The surface this binder covers on Rpo11, a subunit of archaeal DNA-directed RNA polymerase, runs from a small sheet across neighboring helices. It is largely hydrophobic, with charged residues around its rim. The binder is a 66-residue miniprotein with two helices.

The target sequence: MEVSLIERDEKGVTIKVKGEDISVLNILQHEIAKYESVDIVGVAQRHYLIPEYEFRVSMKHEGDDPFKIVEEAVGNVLKVVRSMKEEVSSIVSSSSNNNNSNSSSRGNGNGSK

The starting binder: MSKFEKILISLFKLLFKLAMIMKFYYAIKNKVDKGGLKEMEEIFEQMVEEFEEEYEEIIEEEEENN

Modelled complex:
């Protein structure tokens, strides 16, 4: 994945993204659009055969800082990922001990050991 | 390229990496076969650790600019 800055103006920033799946861009589009100070988050593909996208974040007011929004979004998504990290550890540990995951139908199979 | 531009690009790279980590989590969660889960966990944890280190560096750079 490659990221480069294409444009920065008084209302926002535009970046170019190469070698990334559109689903990743859509995830970020939705996350950043949640913020009230954000006006528009746009995703555009310049050439349909090339997985290169332009990602623009436009703020409602020229004084608003896209840096702060992106930083806040990073922090919020990190919290989700930390929760996933704990769940992953539980999934792997349960595959060796087969303990109390969230499956109740397996109780009969494990009762003999 | 200015320091602000470098930091902004780094923040976007972190966000893309987080979204990839989330997709990798679902690959782990949806895996029917137990083979390779430990290796996938190690990769997942390394991705999260690298992200956190990069995040801390960016926060420190932003504080120095203030």
């Amino acid at each position: 994945m490659e990221v480069s800055l294409i444009e920065r103006d008084e209302k926002g920033v535009t970046i170019k993204v190469k070698g990334e799946d559109i689903s990743v861009l859509n995830i970020l589009q939705h996350e950043i659009a949640k913020y009230e100070s954000v006006d528009i988050v746009g995703v555009a593909q310049r050439h349909y055969l090339i997985p290169e996208y332009e990602f623009r974040v436009s703020m409602k007011h020229e004084g608003d800082d896209p840096f702060k929004i992106v930083e806040e979004a990073v922090g919020n998504v990190l919290k989700v990922v930390r929760s996933m990290k704990e769940e992953v550890s539980s999934i792997v540990s349960s595959s060796s001990n087969n303990n109390n995951s969230n499956s109740s139908s397996r109780g009969n199979g494990n009762g003999s050991k | 390229m200015s320091k602000f531009e470098k930091i902004l690009i780094s923040l976007f790279k972190l966000l893309f990496k987080l979204a990839m980590i989330m997709k990798f989590y679902y690959a782990i969660k949806n895996k029917v076969d137990k083979g390779g889960l430990k290796e996938m966990e190690e990769i997942f944890e390394q991705m999260v650790e690298e992200f956190e280190e990069e995040y801390e560096e960016i926060i420190e750079e932003e504080e120095e600019n203030n």

All structures and binding effects here are model predictions, and experiments might show something different. Each mutant is built on the best design so far, the baseline, and compared with it. Its mutations carry forward only if it ranks higher.

## Phe4Lys

What does Phe4Lys do, trading a ring for a positive charge early in helix 1? Predicted affinity increases, and the mutant becomes the baseline. The phenylalanine rests against target Phe67. Lysine keeps that contact and adds a salt bridge to target Asp65, which probably outweighs the cost of sitting near the target's positive Arg8.

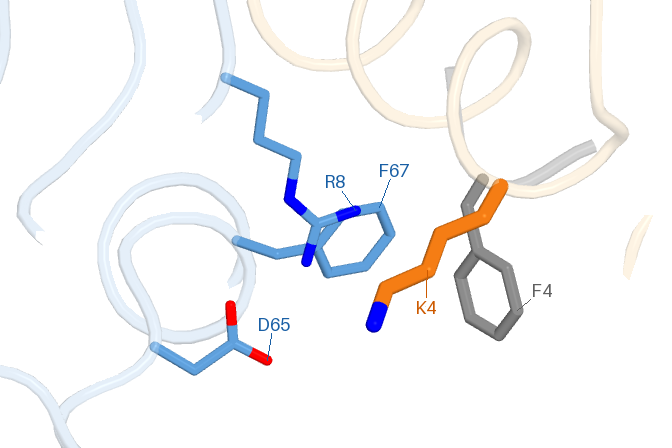
Phe4Lys, with the old side chain in gray, the new one in orange, and target Arg8, Asp65 and Phe67 in blue. These views use one predicted model apiece and draw its polar contacts as dashes; the text counts only contacts that most of the models share.

## Met22Ile

Does branching the side chain with Met22Ile, farther along helix 1, matter? The ranking is about the same, so methionine stays. Both residues touch target Met84, and isoleucine swaps target Ile27 for Val81, apparently an even exchange of hydrophobic contacts.

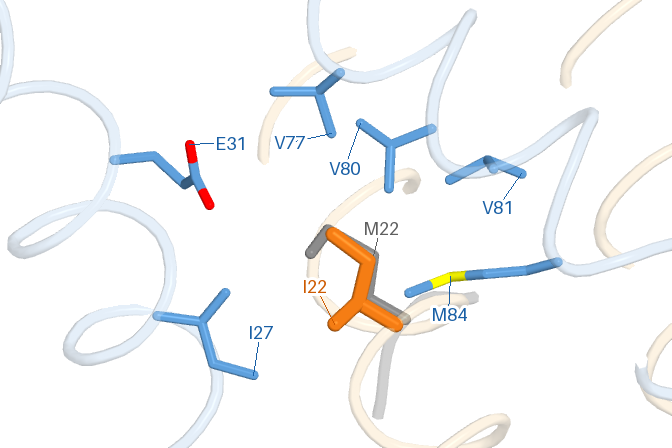
Met22Ile among target Ile27, Val81 and Met84.

## Ala19Arg

How does helix 1 take a much longer, charged residue, Ala19Arg? The mutation is computed to be favorable and joins the baseline. Alanine lies against target Ile27 and Leu28, whereas arginine forms salt bridges with target Glu20 and Asp21. Reaching this acidic patch plausibly explains the gain, though contacts change elsewhere too, including a new salt bridge from binder Glu5 to target Arg8.

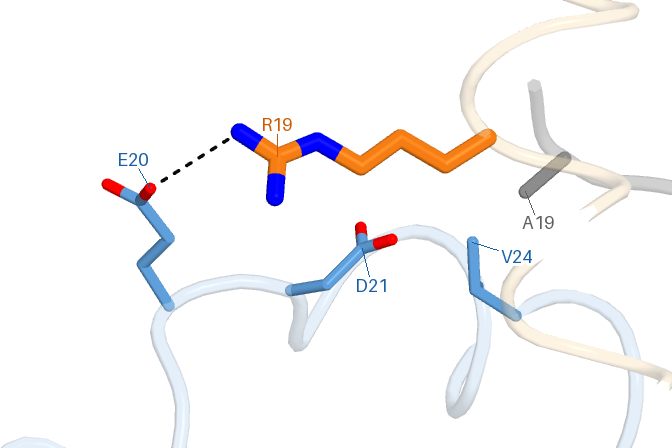
Ala19Arg near target Glu20, Asp21 and Val24, with the old binder laid onto the new pose.

## Glu5Trp

What if Glu5Trp puts a large ring near the start of helix 1? The mutant ranks lower and is dropped. Glutamate touches target Leu5 and Phe67 and pairs with Arg8, while tryptophan keeps only Leu5. The likely lesson is that extra hydrophobic bulk does not repay a lost charge pair when it finds no new partner.

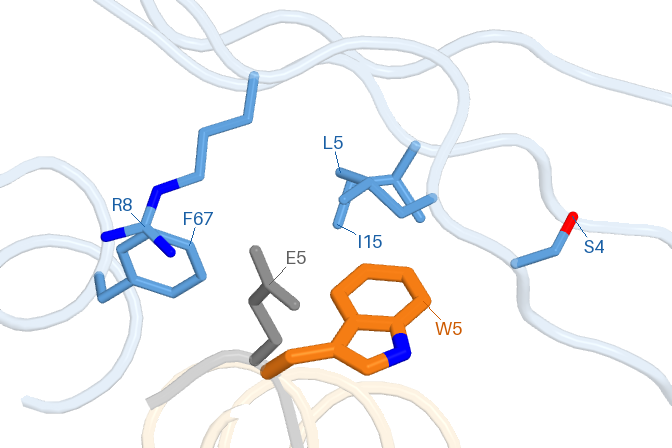
Glu5Trp beside target Leu5, Arg8 and Phe67.

## Positions 11, 15, 29 and 44

How does Leu11Met/Leu15Arg/Lys29Leu/Phe44Met fare, with changes in both helices? Predicted affinity decreases sharply, and the baseline stands. The mutant cannot be placed reliably on the target, so we have only the old contacts to reason from.

Binder Leu11 meets target Glu71 and Val74, and binder Leu15 sits among target Val24, Leu28 and Val77. Binder Lys29 pairs with target Glu87, while binder Phe44 covers target Met84, Lys85 and Val88. Arginine at 15 is a natural suspect, because burying a charge among hydrocarbon side chains is costly, but no mutant tests it alone.

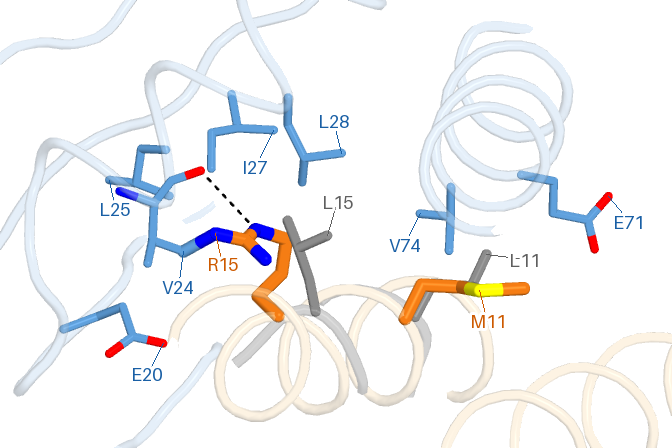
Leu15Arg and Leu11Met with target Val24, Leu28, Glu71 and Val74.

## Lys13Met

What follows when Lys13Met removes a charge from helix 1? The predicted effect is neutral, and the baseline is unchanged. Lysine touches target Val3, as does methionine, which also reaches target Met1. The nonpolar stretch of either side chain seems to suffice.

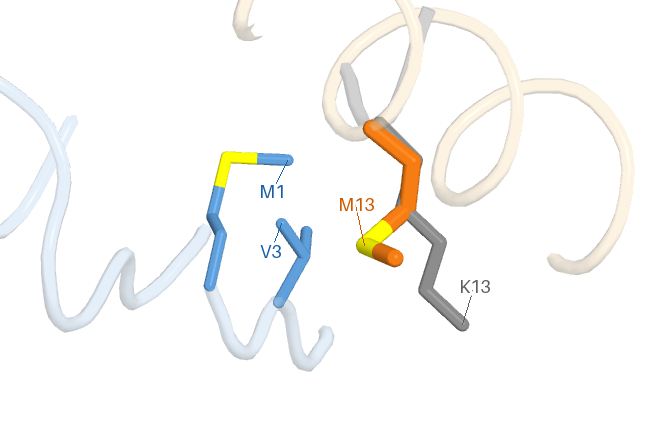
Lys13Met next to target Met1 and Val3.

## Glu45His

Over on helix 2, what do you expect from Glu45His? Predicted affinity holds steady, so glutamate remains. Both residues lean on target Lys85 and hydrogen bond to target Ser89, which suggests that the negative charge is dispensable here.

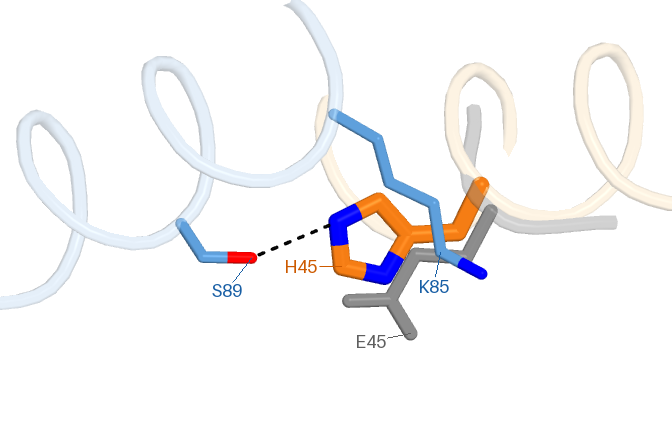
Glu45His with target Lys85 and Ser89.

## Arg19Trp

Back on helix 1, how does Arg19Trp compare? Its predicted effect is negative, and arginine stays. Tryptophan contacts target Asp21 and Val24 but cannot replace the salt bridges to Glu20 and Asp21, and binder Met22 loses touch with target Met84. Size alone, it seems, is not what arginine contributes.

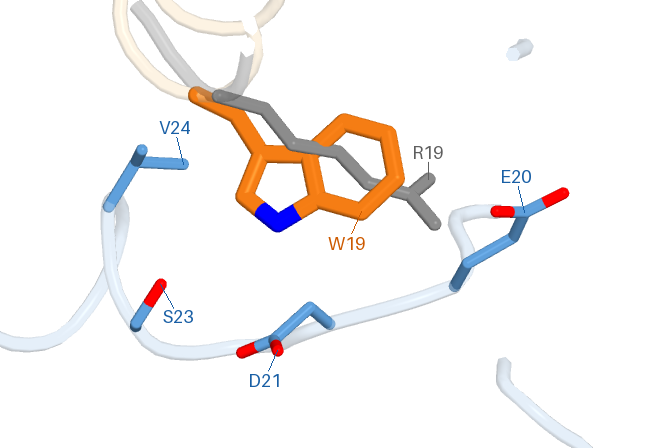
Arg19Trp near target Glu20, Asp21 and Val24.

## Tyr26Lys

Does Tyr26Lys, late in helix 1, move the ranking? It ranks about level with the baseline and is not kept. Neither residue has a lasting contact with the target. Binder Glu41 and Glu45 lose their hydrogen bonds to target Ser89, hinting that these bonds contribute little.

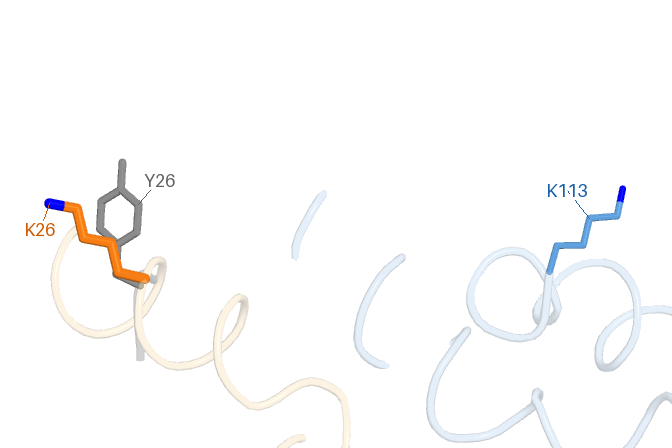
Tyr26Lys with target Lys113.

## Positions 13, 41, 48 and 64

What comes of Lys13Met/Glu41Lys/Val48Ala/Glu64Arg, which mostly alters helix 2? It ranks higher, and all four mutations enter the baseline. Binder Met13 keeps the contact with target Val3. Binder Lys41 lies along target Val88, Ser89 and Val92, without glutamate's hydrogen bond to Ser89. Binder Ala48 retains target Lys85 but gives up Val81, and position 64 has no steady partner before or after.

Elsewhere, binder Lys29 gains target Ile91, and binder Arg19 loses its bridge to target Glu20. These contacts do not clearly explain the improvement. Lys13Met is neutral by itself and the others are untested singly, so the credit belongs to the set.

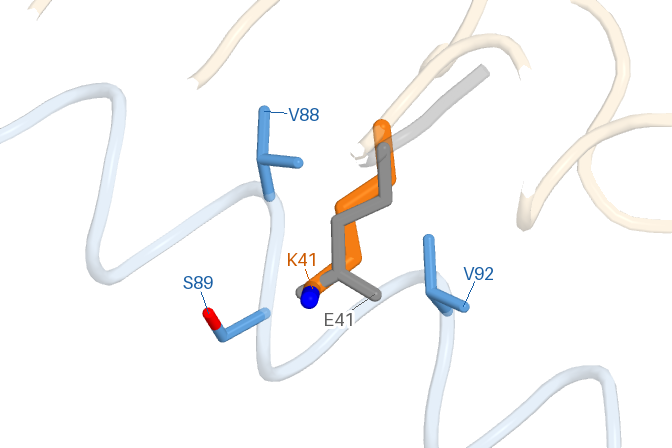
Glu41Lys beside target Val88, Ser89 and Val92.

## Met1Gln

What about Met1Gln, at the binder's amino terminus? Predicted affinity is essentially unchanged, and methionine is retained. Where methionine has no regular partner, glutamine hydrogen bonds to target Arg8. However, binder Glu5 loses its salt bridge to that same arginine and its contact with target Phe67, so gain and loss may cancel.

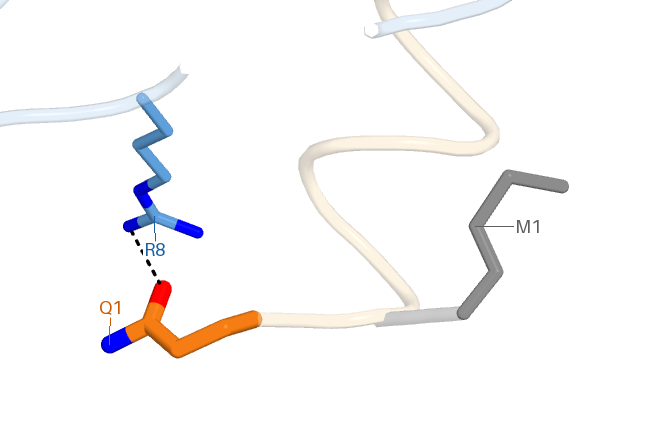
Met1Gln and target Arg8, with the old binder superimposed on the new pose.

## Phe16Ser

How does Phe16Ser, a small polar residue in the middle of helix 1, affect the design? It is computed to be neutral, leaving the baseline as it is. In the starting design this ring has broad hydrophobic contacts, but in the baseline it touches only target Met1, as serine does. That reduced role may be why it can be replaced.

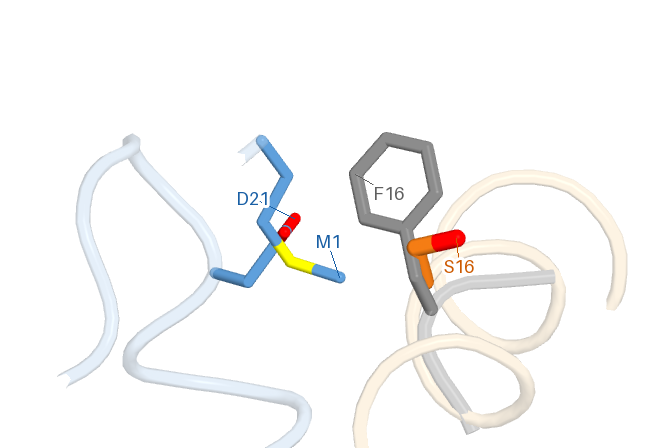
Phe16Ser near target Met1 and Asp21.

## Glu50Gln

Is there any consequence when Glu50Gln takes a charge off helix 2? The mutant ranks about the same and is set aside. Neither side chain engages the target consistently, which fits the result.

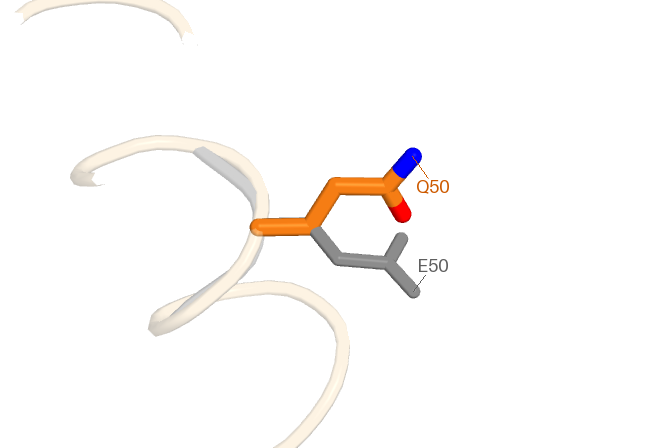
Glu50Gln, with no target residue near enough to draw.

## Positions 9, 18, 32 and 48

Where would you place Ile9Tyr/Leu18Ile/Val32Thr/Ala48Ser, spread over both helices and the loop between them? The combination is computed to be unfavorable and is discarded. Binder Tyr9 keeps target Val3 but loses Ser4, while binder Ile18 keeps target Val77 and trades Ile27 for Val24. Binder Ser48 touches target Lys85 as alanine does, and loop position 32 stays out of steady contact. A poorer fit along helix 1 or added polarity at 48 could be responsible, but we cannot separate them.

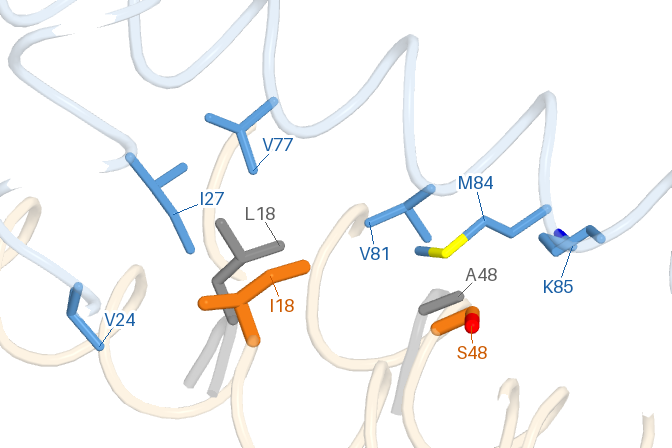
Leu18Ile and Ala48Ser with target Val24, Ile27, Val77 and Lys85.

## Positions 16, 19, 32 and 41

What happens with Phe16Ile/Arg19Leu/Val32Lys/Lys41Glu? The predicted effect is close to nil, so the baseline holds. The binder shifts on the target. Its Leu19 gives up arginine's bridge to target Asp21 and settles against Ile27, Leu28 and Val77, while its Ile16 reaches target Leu28 as well as Met1. Binder Glu41 keeps target Val88 and exchanges Ser89 and Val92 for Ile91, and position 32 still has no stable partner. New hydrophobic packing may compensate for the lost charge pair, although the other mutations blur the comparison.

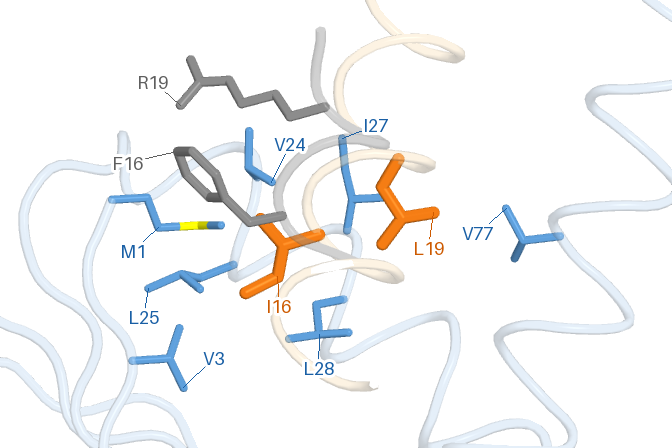
Phe16Ile and Arg19Leu among target Met1, Ile27, Leu28 and Val77, with the old binder laid onto the new pose.

## Ile59Val

Does Ile59Val, trimming one carbon late in helix 2, register? Predicted affinity stays about where it is, and isoleucine remains. Either residue reaches target Glu71, so the extra carbon appears to add little.

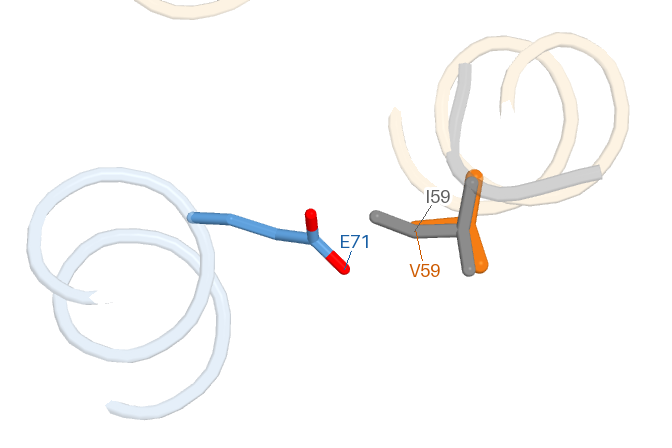
Ile59Val beside target Glu71.

## Phe24Gln

What results when Phe24Gln replaces a ring on helix 1 with an amide? The two designs rank alike, and the baseline is kept. Neither side chain stays in touch with the target, which presumably explains why so large a chemical change matters so little.

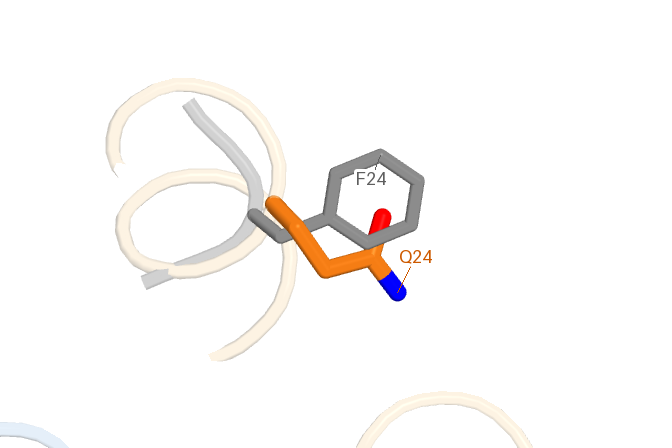
Phe24Gln, with no target residue within drawing range.

## The resulting design

The best design carries Phe4Lys/Lys13Met/Ala19Arg/Glu41Lys/Val48Ala/Glu64Arg. It ranks far higher than the starting binder, and its interface is predicted with confidence.

Its sequence: MSKKEKILISLFMLLFKLRMIMKFYYAIKNKVDKGGLKEMKEIFEQMAEEFEEEYEEIIEEEERNN

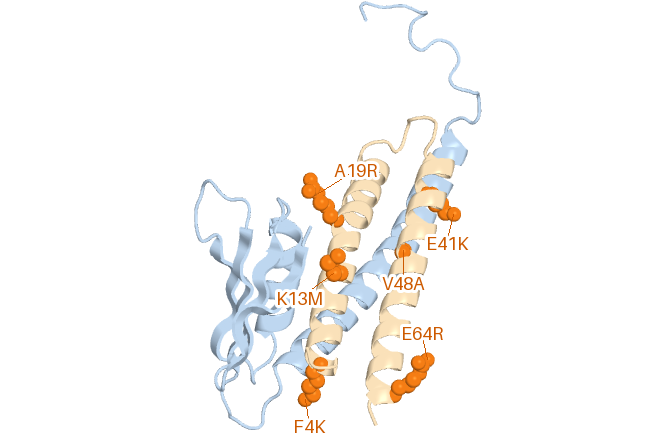
The whole final complex, with the target in pale blue, the binder in pale orange, and side chains that differ from the start as orange spheres.

So what does Rpo11 want from a binder? The predictions favor a hydrophobic face edged with complementary charges. On helix 1, binder Leu8, Leu11, Phe12, Leu15 and Leu18 cover the nonpolar surface around target Ile15, Leu28, Val70 and Val77. Binder Met22, Tyr25, Ile28 and Phe44 continue that face around target Met84 and Val88, and binder Phe51 and Tyr55 lie against target Leu78. Support for these aliphatic and aromatic residues comes mainly from modelled contacts, since few are varied alone.

At the rim, the predictions favor lysine at binder position 4 for target Asp65, glutamate at 5 for target Arg8, and arginine at 19 for target Asp21, though leucine at 19 is tolerated alongside other changes in a shifted pose. Met13, Lys41, Ala48 and Arg64 in the binder are favored as a group. Binder positions 1, 13, 16, 22, 24, 26, 45, 50 and 59 each accept the single substitution tried. The predictions argue against tryptophan in place of the charge pairs at 5 and 19 and, less certainly, against a charge in the hydrophobic center at 15.